# Side-chain preferences of an antibody Fv against a bacterial DUF86 domain-containing protein

The target, a bacterial DUF86 domain-containing protein: MSRRDWKILFEDIVESINKIEEYIKGLSFEDFSHNSLIIDAVVRNIEIIGEASKNMPQAIQNKFHDIPWQKLKGIRNRIVHEYFKIDVSIIWFIIQNELNSLKGNIEKHLKEG

The starting Fv: VH: EVQLVQSGAEVKKPGSSVKVSCKASGGIFSDYTFSWVRQAPGQGLEWMGVIDLSDGRINYAQKFQGRVTITADESTSTAYMELSSLRSEDTAVYYCARGPNFFLPATGGDYWGQGTLVTVSS VL: NFMLTQPHSVSESPGKTVTISCTRSSGDIGVGLVQWYQQRPGSAPTTVIYDNKKRPSGVPDRFSGSIDSSSNSASLTISGLKTEDEADYYCQSVVSSNSPGVFGGGTKLTVL

Co-folded model of the target and the binder:
């Protein structure tokens, strides 16, 4: 049982959040919603966050209650509206309201080790 | 199929309490938020509070802080709202509504119960 | 910490298009997610738009929602008006799953 496996998963989530923040830097919602290249890049990183969360050992999920595990595991499905249609409003909502605090909580837990 | 079925109408005296139930079917109960909204006769919708069952957090409108208690029983898939120290201006229809969960698959918007009339009279 | 302002009433003829506005008093309308509810007299509200512009199953596509950052507002647009659309309409904005769900004051739609 490797102690690095769960820390690697957390690092992947933080890296993906950092990429999303950089990609949208200086954009308004209107700018973002019309930029399919940035939307695709953000969606890819949201998928990485979801997959890393699904792979997190249950014991680690139970240990860190300030991480919304069920929400993260379903994040990919939340941003899809109808068959193959990406919901840019939901993506923007997640970016603006959820990701920064998630990153802060994860970084705190990584520094413990 | 989502259904929210609320308890029946109640007549209460000033100073008493009322507890309204909202039994949910369809979906996994603990995946959603449940909001309580009231509507006085001839008036608009007034948000009272919410419980997010996915993480257990509860938030009350400041107007009702100290008088409202929102709870849920996962074993019966039932949300509850209790309002204490009732006054005549608390006469209203009380609705439960299942709110969107921002991280679950899109299943539609909010679903509303049929409403529960609470009349506060002496 | 913010209010949503709707016109008190709007009216329009059958077959025409109406737009009901919902203006946020402070902060960016785009930070939250907007729902629209229809309430007929004597009935519980029903959702006609959620997540800014999505329609629940069974809601006809003549109902649409939009966000306008420049006016800091959301809008419900109903095209091809029918007499059955006559109702009160409420907007709501939610900024997280455990935050206050702010309602607009409601708009009475009359179809003449």
């Amino acid at each position: 049982m490797s102690r690095r496996d769960w820390k690697i998963l957390f690092e992947d989530i933080v890296e993906s959040i950092n990429k999303i923040e950089e990609y949208i830097k200086g954009l308004s919602f209107e700018d973002f919603s019309h930029n399919s290249l940035i939307i695709d890049a953000v969606v890819r990183n949201i998928e990485i966050i979801g997959e890393a969360s699904k792979n997190m050992p249950q014991a680690i999920q139970n240990k860190f209650h300030d991480i919304p595990w069920q929400k993260l595991k379903g994040i990919r499905n939340r941003i899809v509206h109808e068959y193959f249609k990406i919901d840019v409003s939901i993506i923007w909502f997640i970016i603006q309201n959820e990701l920064n605090s998630l990153k802060g909580n994860i970084e705190k837990h990584l520094k413990e080790g | 199929e989502v259904q929210l079925v609320q308890s029946g109408a109640e007549v209460k005296k000033p100073g008493s309490s009322v507890k309204v139930s909202c039994k949910a079917s369809g979906g996994i109960f603990s995946d959603y938020t449940f909001s309580w909204v009231r509507q006085a006769p001839g008036q608009g919708l007034e948000w009272m509070g919410v419980i997010d069952l996915s993480d257990g957090r509860i938030n009350y409108a400041q107007k009702f802080q100290g008088r409202v208690t929102i709870t849920a029983d996962e074993s019966t898939s039932t949300a509850y709202m209790e309002l204490s120290s009732l006054r005549s201006e608390d006469t209203a229809v009380y609705y439960c509504a299942r709110g969107p969960n921002f991280f679950l698959p899109a299943t539609g918007g909010d679903y509303w119960g049929q409403g529960t009339l609470v009349t506060v009279s002496s | 910490n913010f209010m949503l302002t709707q016109p008190h009433s709007v009216s329009e003829s059958p077959g025409k298009t109406v737009t009901i506005s919902c203006t946020r008093s402070s902060g960016d309308i785009g930070v939250g997610l907007v729902q629209w509810y229809q309430q007929r007299p004597g009935s519980a509200p029903t959702t006609v738009i959620y997540d800014n512009k999505k329609r629940p199953s069974g809601v006809p596509d003549r109902f649409s929602g939009s966000i306008d950052s420049s006016s800091n507002s959301a809008s419900l647009t109903i095209s091809g008006l029918k007499t059955e659309d006559e109702a009160d309409y409420y907007c709501q904005s939610v900024v997280s799953s455990n935050s206050p769900g702010v309602f607009g004051g409601g708009t009475k739609l009359t179809v003449l």

The site is largely helical. In the starting model, VH meets target K71, I75 and I94, VL meets target D87, I90 and N97, and both reach target R78 and F93. Numbering is sequential along each chain, and binder residues are labelled VH or VL. All structures and outcomes come from computation, not experiment.

## Round 1

The edits are F to H at VH position 103, which lies against target K71, I75, I94 and E98, and L to K at VL position 33, which touches target I90 and F93. Judged against the starting design, the pair confers diminished predicted binding. No reliable pose emerges, but polar replacements plausibly suit these largely hydrophobic surfaces poorly.

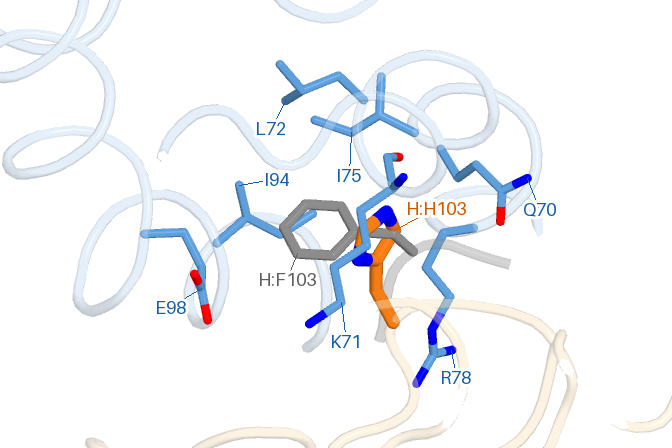
VH F to H at position 103, overlaid on the earlier pose near target K71, I75 and I94, with the old side chain gray, the new orange and target residues blue. Only one of the repeated predictions is pictured each time, with dashes for its possible hydrogen bonds; the text counts only contacts that most of the models share.

## Round 2

F to S at VH position 103 removes the same ring. It accompanies D to K at VL position 51, whose aspartate pairs with target R78 beside target D87 and I90. For this variant, predicted binding deteriorates. Its placement is uncertain; lost packing or charge reversal could each contribute.

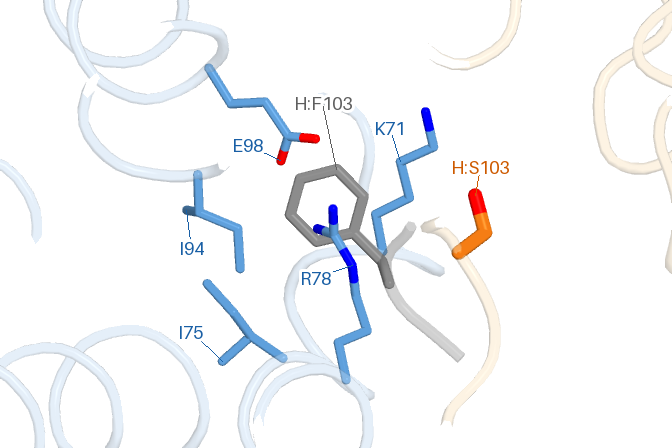
VH F to S at position 103, with target K71, I75 and I94.

## Round 3

VH receives F to L at position 102 and P to F at position 105. The phenylalanine touches target F93 and makes a backbone hydrogen bond to target R78; the proline rests on target N77. Predicted affinity is roughly maintained, and neither edit is kept. VH L102 only grazes target R78, VH F105 finds no stable partner, and VL S97 loses its hydrogen bond to target K71. The contacts do not explain this tolerance.

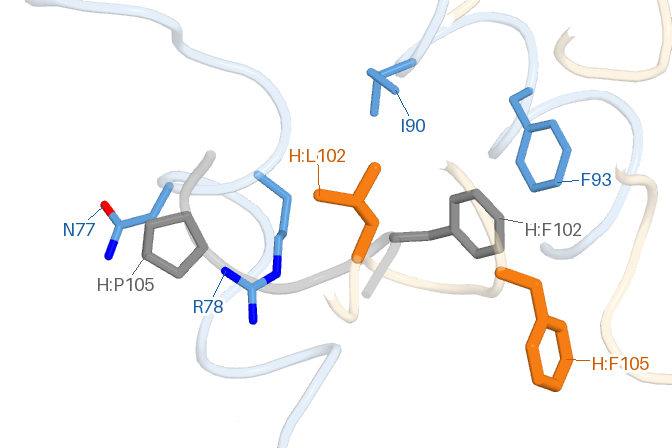
VH F to L at position 102 and P to F at position 105, with target N77, R78 and F93.

## Round 4

L to Y at VH position 104 and K to L at VL position 53 replace residues that brush target R78 and S89, respectively. The variant is predicted to bind about as well as the running best, which is retained. Its pose is unresolved, but both positions may be too peripheral to matter much.

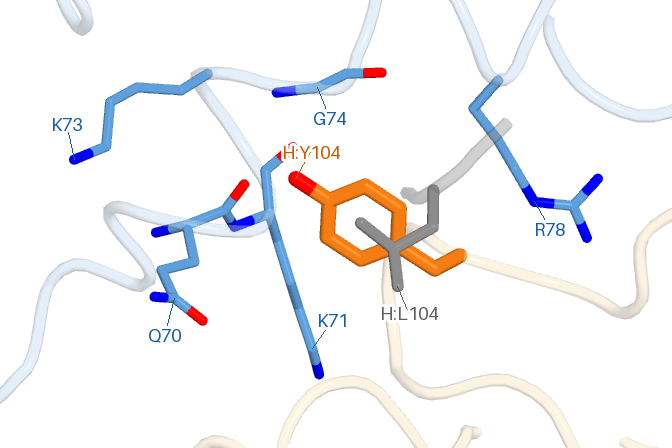
VH L to Y at position 104, overlaid on the earlier pose near target G74 and R78.

## Round 5

D to Y at VH position 55 and D to W at VL position 51 replace salt-bridge partners of target K71 and R78, respectively. Their predicted effect is to weaken the interaction. No dependable geometry results, though neutral rings presumably cannot replace the charge pairing.

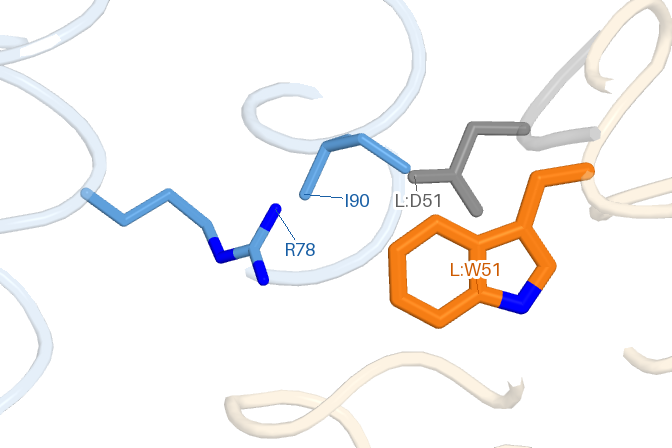
VL D to W at position 51, with target R78 and I90.

## Round 6

F to Y at VH position 103 adds a hydroxyl near target I75 and I94, while L to V at VL position 33 shortens the side chain on target I90 and F93. This variant is expected to bind less strongly. Its contacts are uncertain, but at least one position may need a close fit.

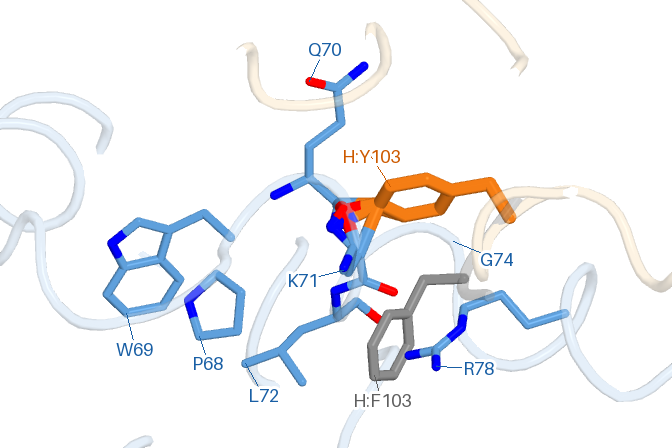
VH F to Y at position 103, with target K71, L72 and G74.

## Round 7

The sole edit is N to Q at VH position 101, which makes a backbone hydrogen bond to target R78. Judged against the running best, it confers improved predicted binding and is carried forward. VH Q101 holds no lasting contact, but VH F103 trades target E98 for G74, and VL V31 reaches target Q96. The benefit may be indirect, through loop adjustment.

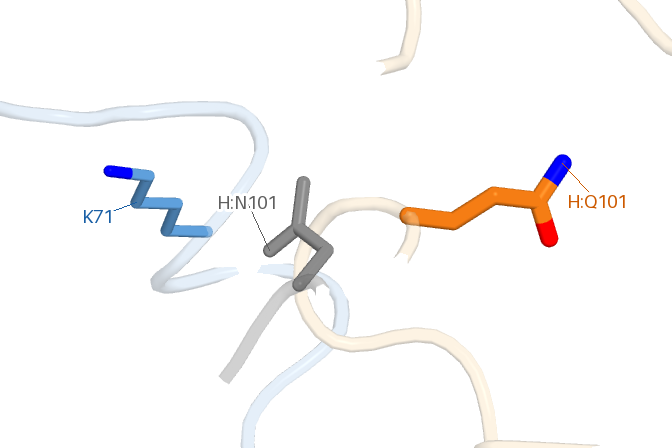
VH N to Q at position 101, with target K71.

## Round 8

D to Y at VH position 52 replaces a salt-bridge partner of target K71, and G to A at VL position 32 enlarges a residue skimming target F93. For this variant, predicted binding deteriorates sharply. Without a trustworthy pose, lost charge pairing and crowding both remain possible causes.

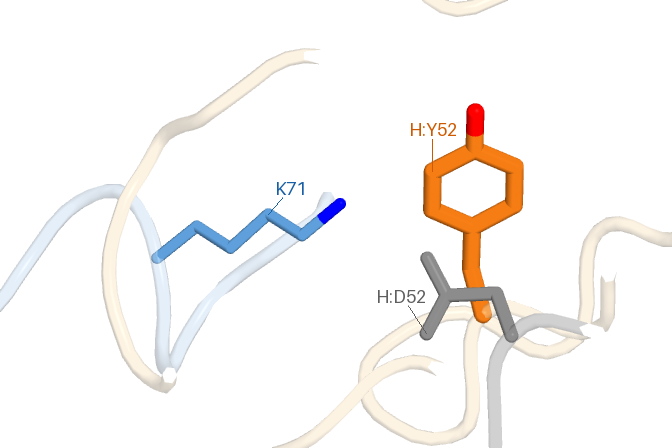
VH D to Y at position 52, with target K71.

## Round 9

P to S at VH position 105 replaces the proline resting on target N77. Predicted affinity worsens. The serine scarcely reaches that residue, and VL D51 no longer lies near target D87. Since round 3 tolerates losing the proline's contact, serine's small size or polarity may be responsible.

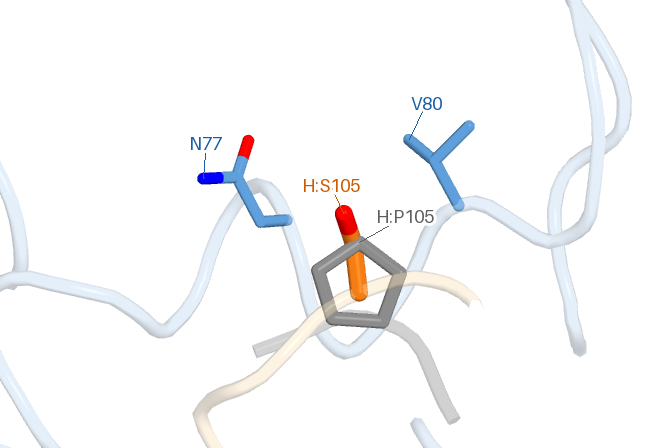
VH P to S at position 105, with target N77 and V80.

## Round 10

VL receives V to Q at position 31, which contacts target Q96 and N97, and D to Y at position 51, the partner of target R78. The variant is predicted to bind worse. In a shifted pose, VL Q31 only brushes target W92, F93 and N97, while VL Y51 touches target I90 without the salt bridge. Either loss could matter.

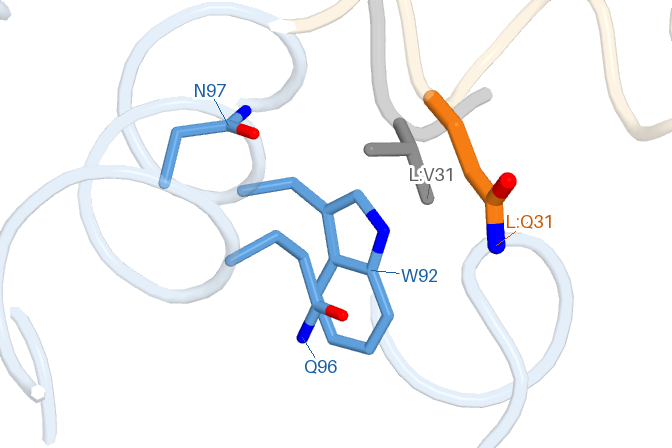
VL V to Q at position 31, with target W92, Q96 and N97.

## Round 11

VL receives D to S at position 28, which has no consistent contact, and L to S at position 33, now against target S89, I90 and F93. Together they greatly weaken the modelled interaction. The pose is undetermined, but lost leucine packing seems the likelier cause.

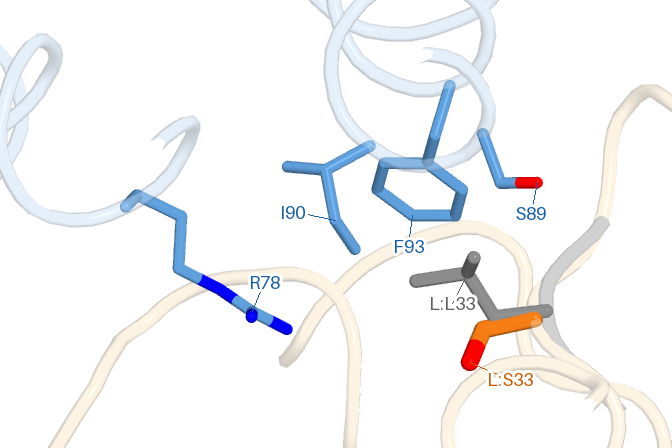
VL L to S at position 33, overlaid on the earlier pose near target S89, I90 and F93.

## Round 12

L to V at VL position 33 returns on that patch, alongside Y to W at VL position 50, a framework site without a steady target partner. This variant is expected to bind far less strongly. No reliable pose is available; valine may reach too little of the patch, or tryptophan may crowd its neighbours.

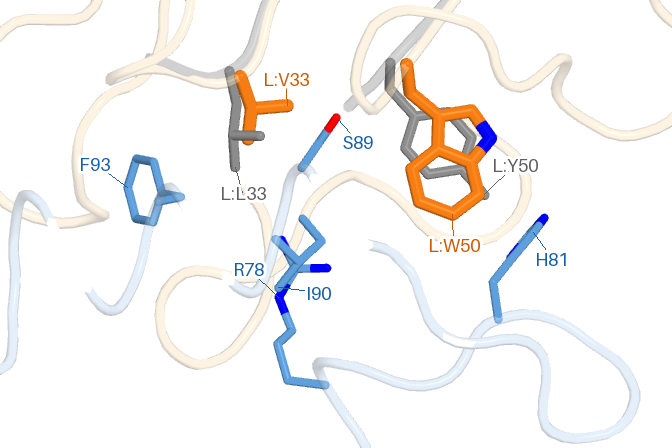
VL L to V at position 33 and Y to W at position 50, overlaid on the earlier pose near target R78, I90 and F93.

## Round 13

P to V at VH position 105, beside target N77, accompanies L to M at VL position 33, on target S89, I90 and F93. Judged against the running best, they confer diminished predicted binding. The new contacts are unresolved, but hydrophobicity alone appears insufficient at one or both positions.

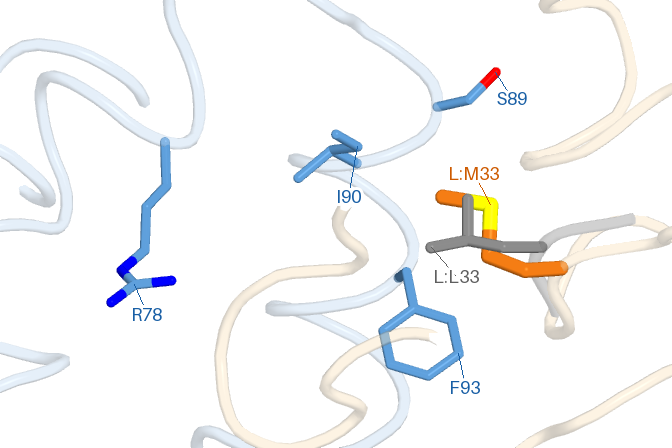
VL L to M at position 33, with target S89, I90 and F93.

## Round 14

D to Y at VL position 51 now replaces the partner of target R78 on its own. For this variant, predicted binding deteriorates. Tyrosine keeps contact with target I90 but loses the salt bridge. VL L33 leaves target I90 and VH F103 leaves target I75, although VH gains contacts elsewhere. A preference for a small acid would fit every replacement tried here.

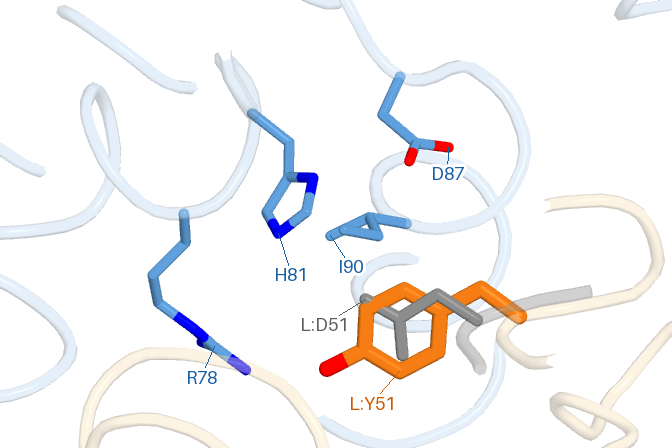
VL D to Y at position 51, with target R78, D87 and I90.

## Round 15

S to D at VL position 97 replaces a hydrogen-bond partner of target K71. Predicted affinity worsens. The aspartate lies near target E98 instead of pairing with the lysine, suggesting charge repulsion.

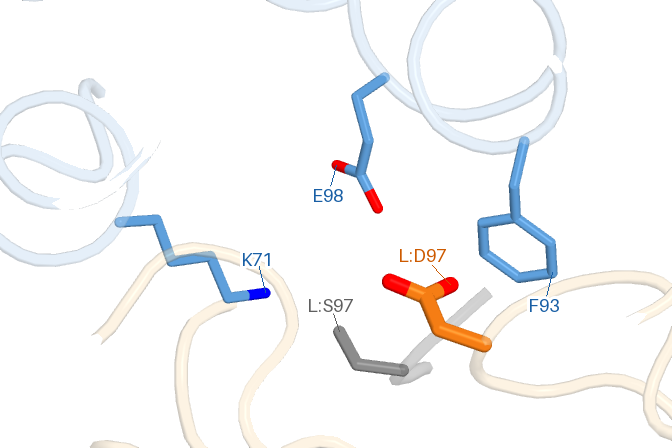
VL S to D at position 97, with target K71, F93 and E98.

## Round 16

VL receives G to L at position 30, which grazes target W92, and S to F at position 97, the partner of target K71. The variant is predicted to bind better, and both edits are kept. The pose shifts: VL L30 rests on target F29 and makes a backbone hydrogen bond to target S89, while VL F97 makes one to target N97. VH D31, S54 and R57 gain contacts with target Q70, K71 and N97, respectively. These gains may outweigh contacts lost by VH P105 and VL V31, though neither edit can be credited alone.

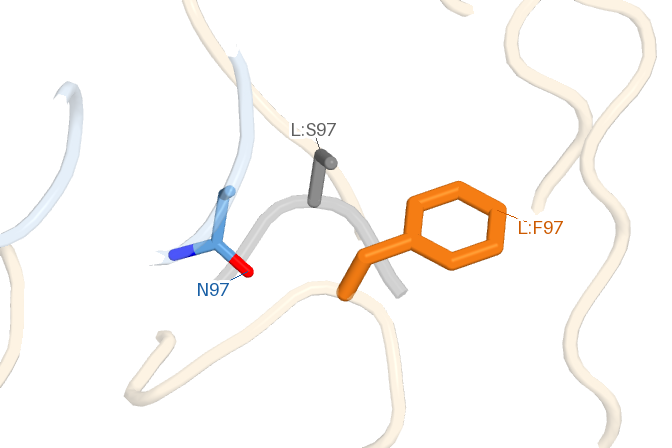
VL S to F at position 97, with target N97 and the old binder overlaid on the new pose.

## Round 17

VH receives T to G at position 33 and T to S at position 107, neither of which steadily touches the target. Their predicted effect is to strengthen the interaction, and both are kept. Neither new residue engages the target consistently, so direct contacts leave the gain unexplained.

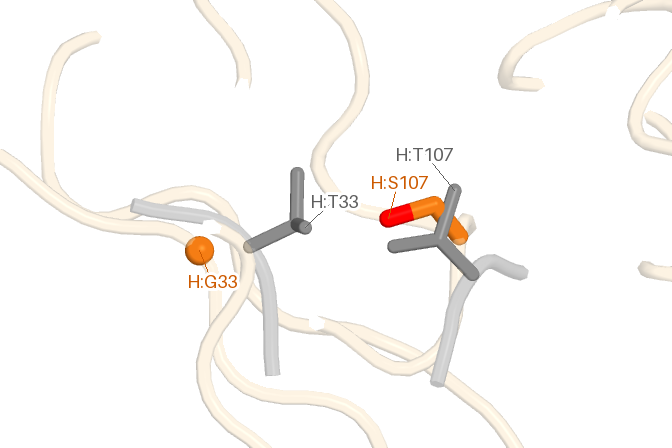
VH T to G at position 33 and T to S at position 107, with no target residue close enough to draw.

## What the target favours

The overall best design: VH: EVQLVQSGAEVKKPGSSVKVSCKASGGIFSDYGFSWVRQAPGQGLEWMGVIDLSDGRINYAQKFQGRVTITADESTSTAYMELSSLRSEDTAVYYCARGPQFFLPASGGDYWGQGTLVTVSS VL: NFMLTQPHSVSESPGKTVTISCTRSSGDILVGLVQWYQQRPGSAPTTVIYDNKKRPSGVPDRFSGSIDSSSNSASLTISGLKTEDEADYYCQSVVSFNSPGVFGGGTKLTVL

It carries VH G33, Q101 and S107 with VL L30 and F97. It is predicted to bind far better than the start, with moderate confidence in the modelled interface.

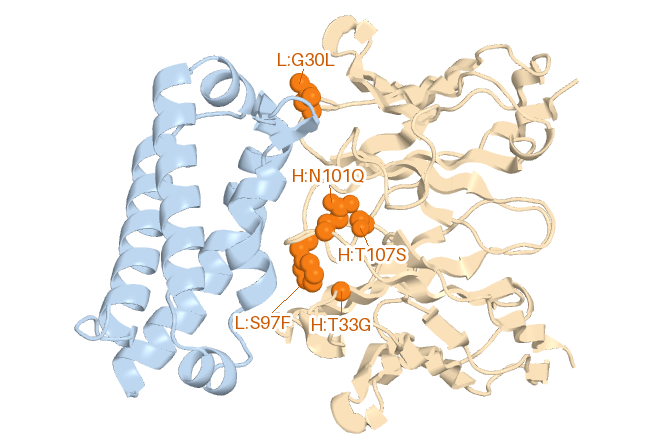
The final complex, with the target pale blue, the binder pale orange and side chains differing from the start as orange spheres.

The predictions favour a closely fitted hydrophobic centre: phenylalanine at VH 103 against target L72, I75 and I94, and leucine at VL 33 against target I90 and F93, although both preferences rest on paired edits. Around it, they favour aspartate at VL 51 for target R78 and, less certainly, at VH 52 for target K71. Leucine at VL 30 with phenylalanine at VL 97 extends the interface towards target F29. Glutamine at VH 101 and the smaller pair at VH 33 and 107 appear to help indirectly.

The predictions argue against polar or shortened residues at the hydrophobic centre, aromatic replacements for those aspartates, serine at VH 105, and an acid at VL 97 beside target E98.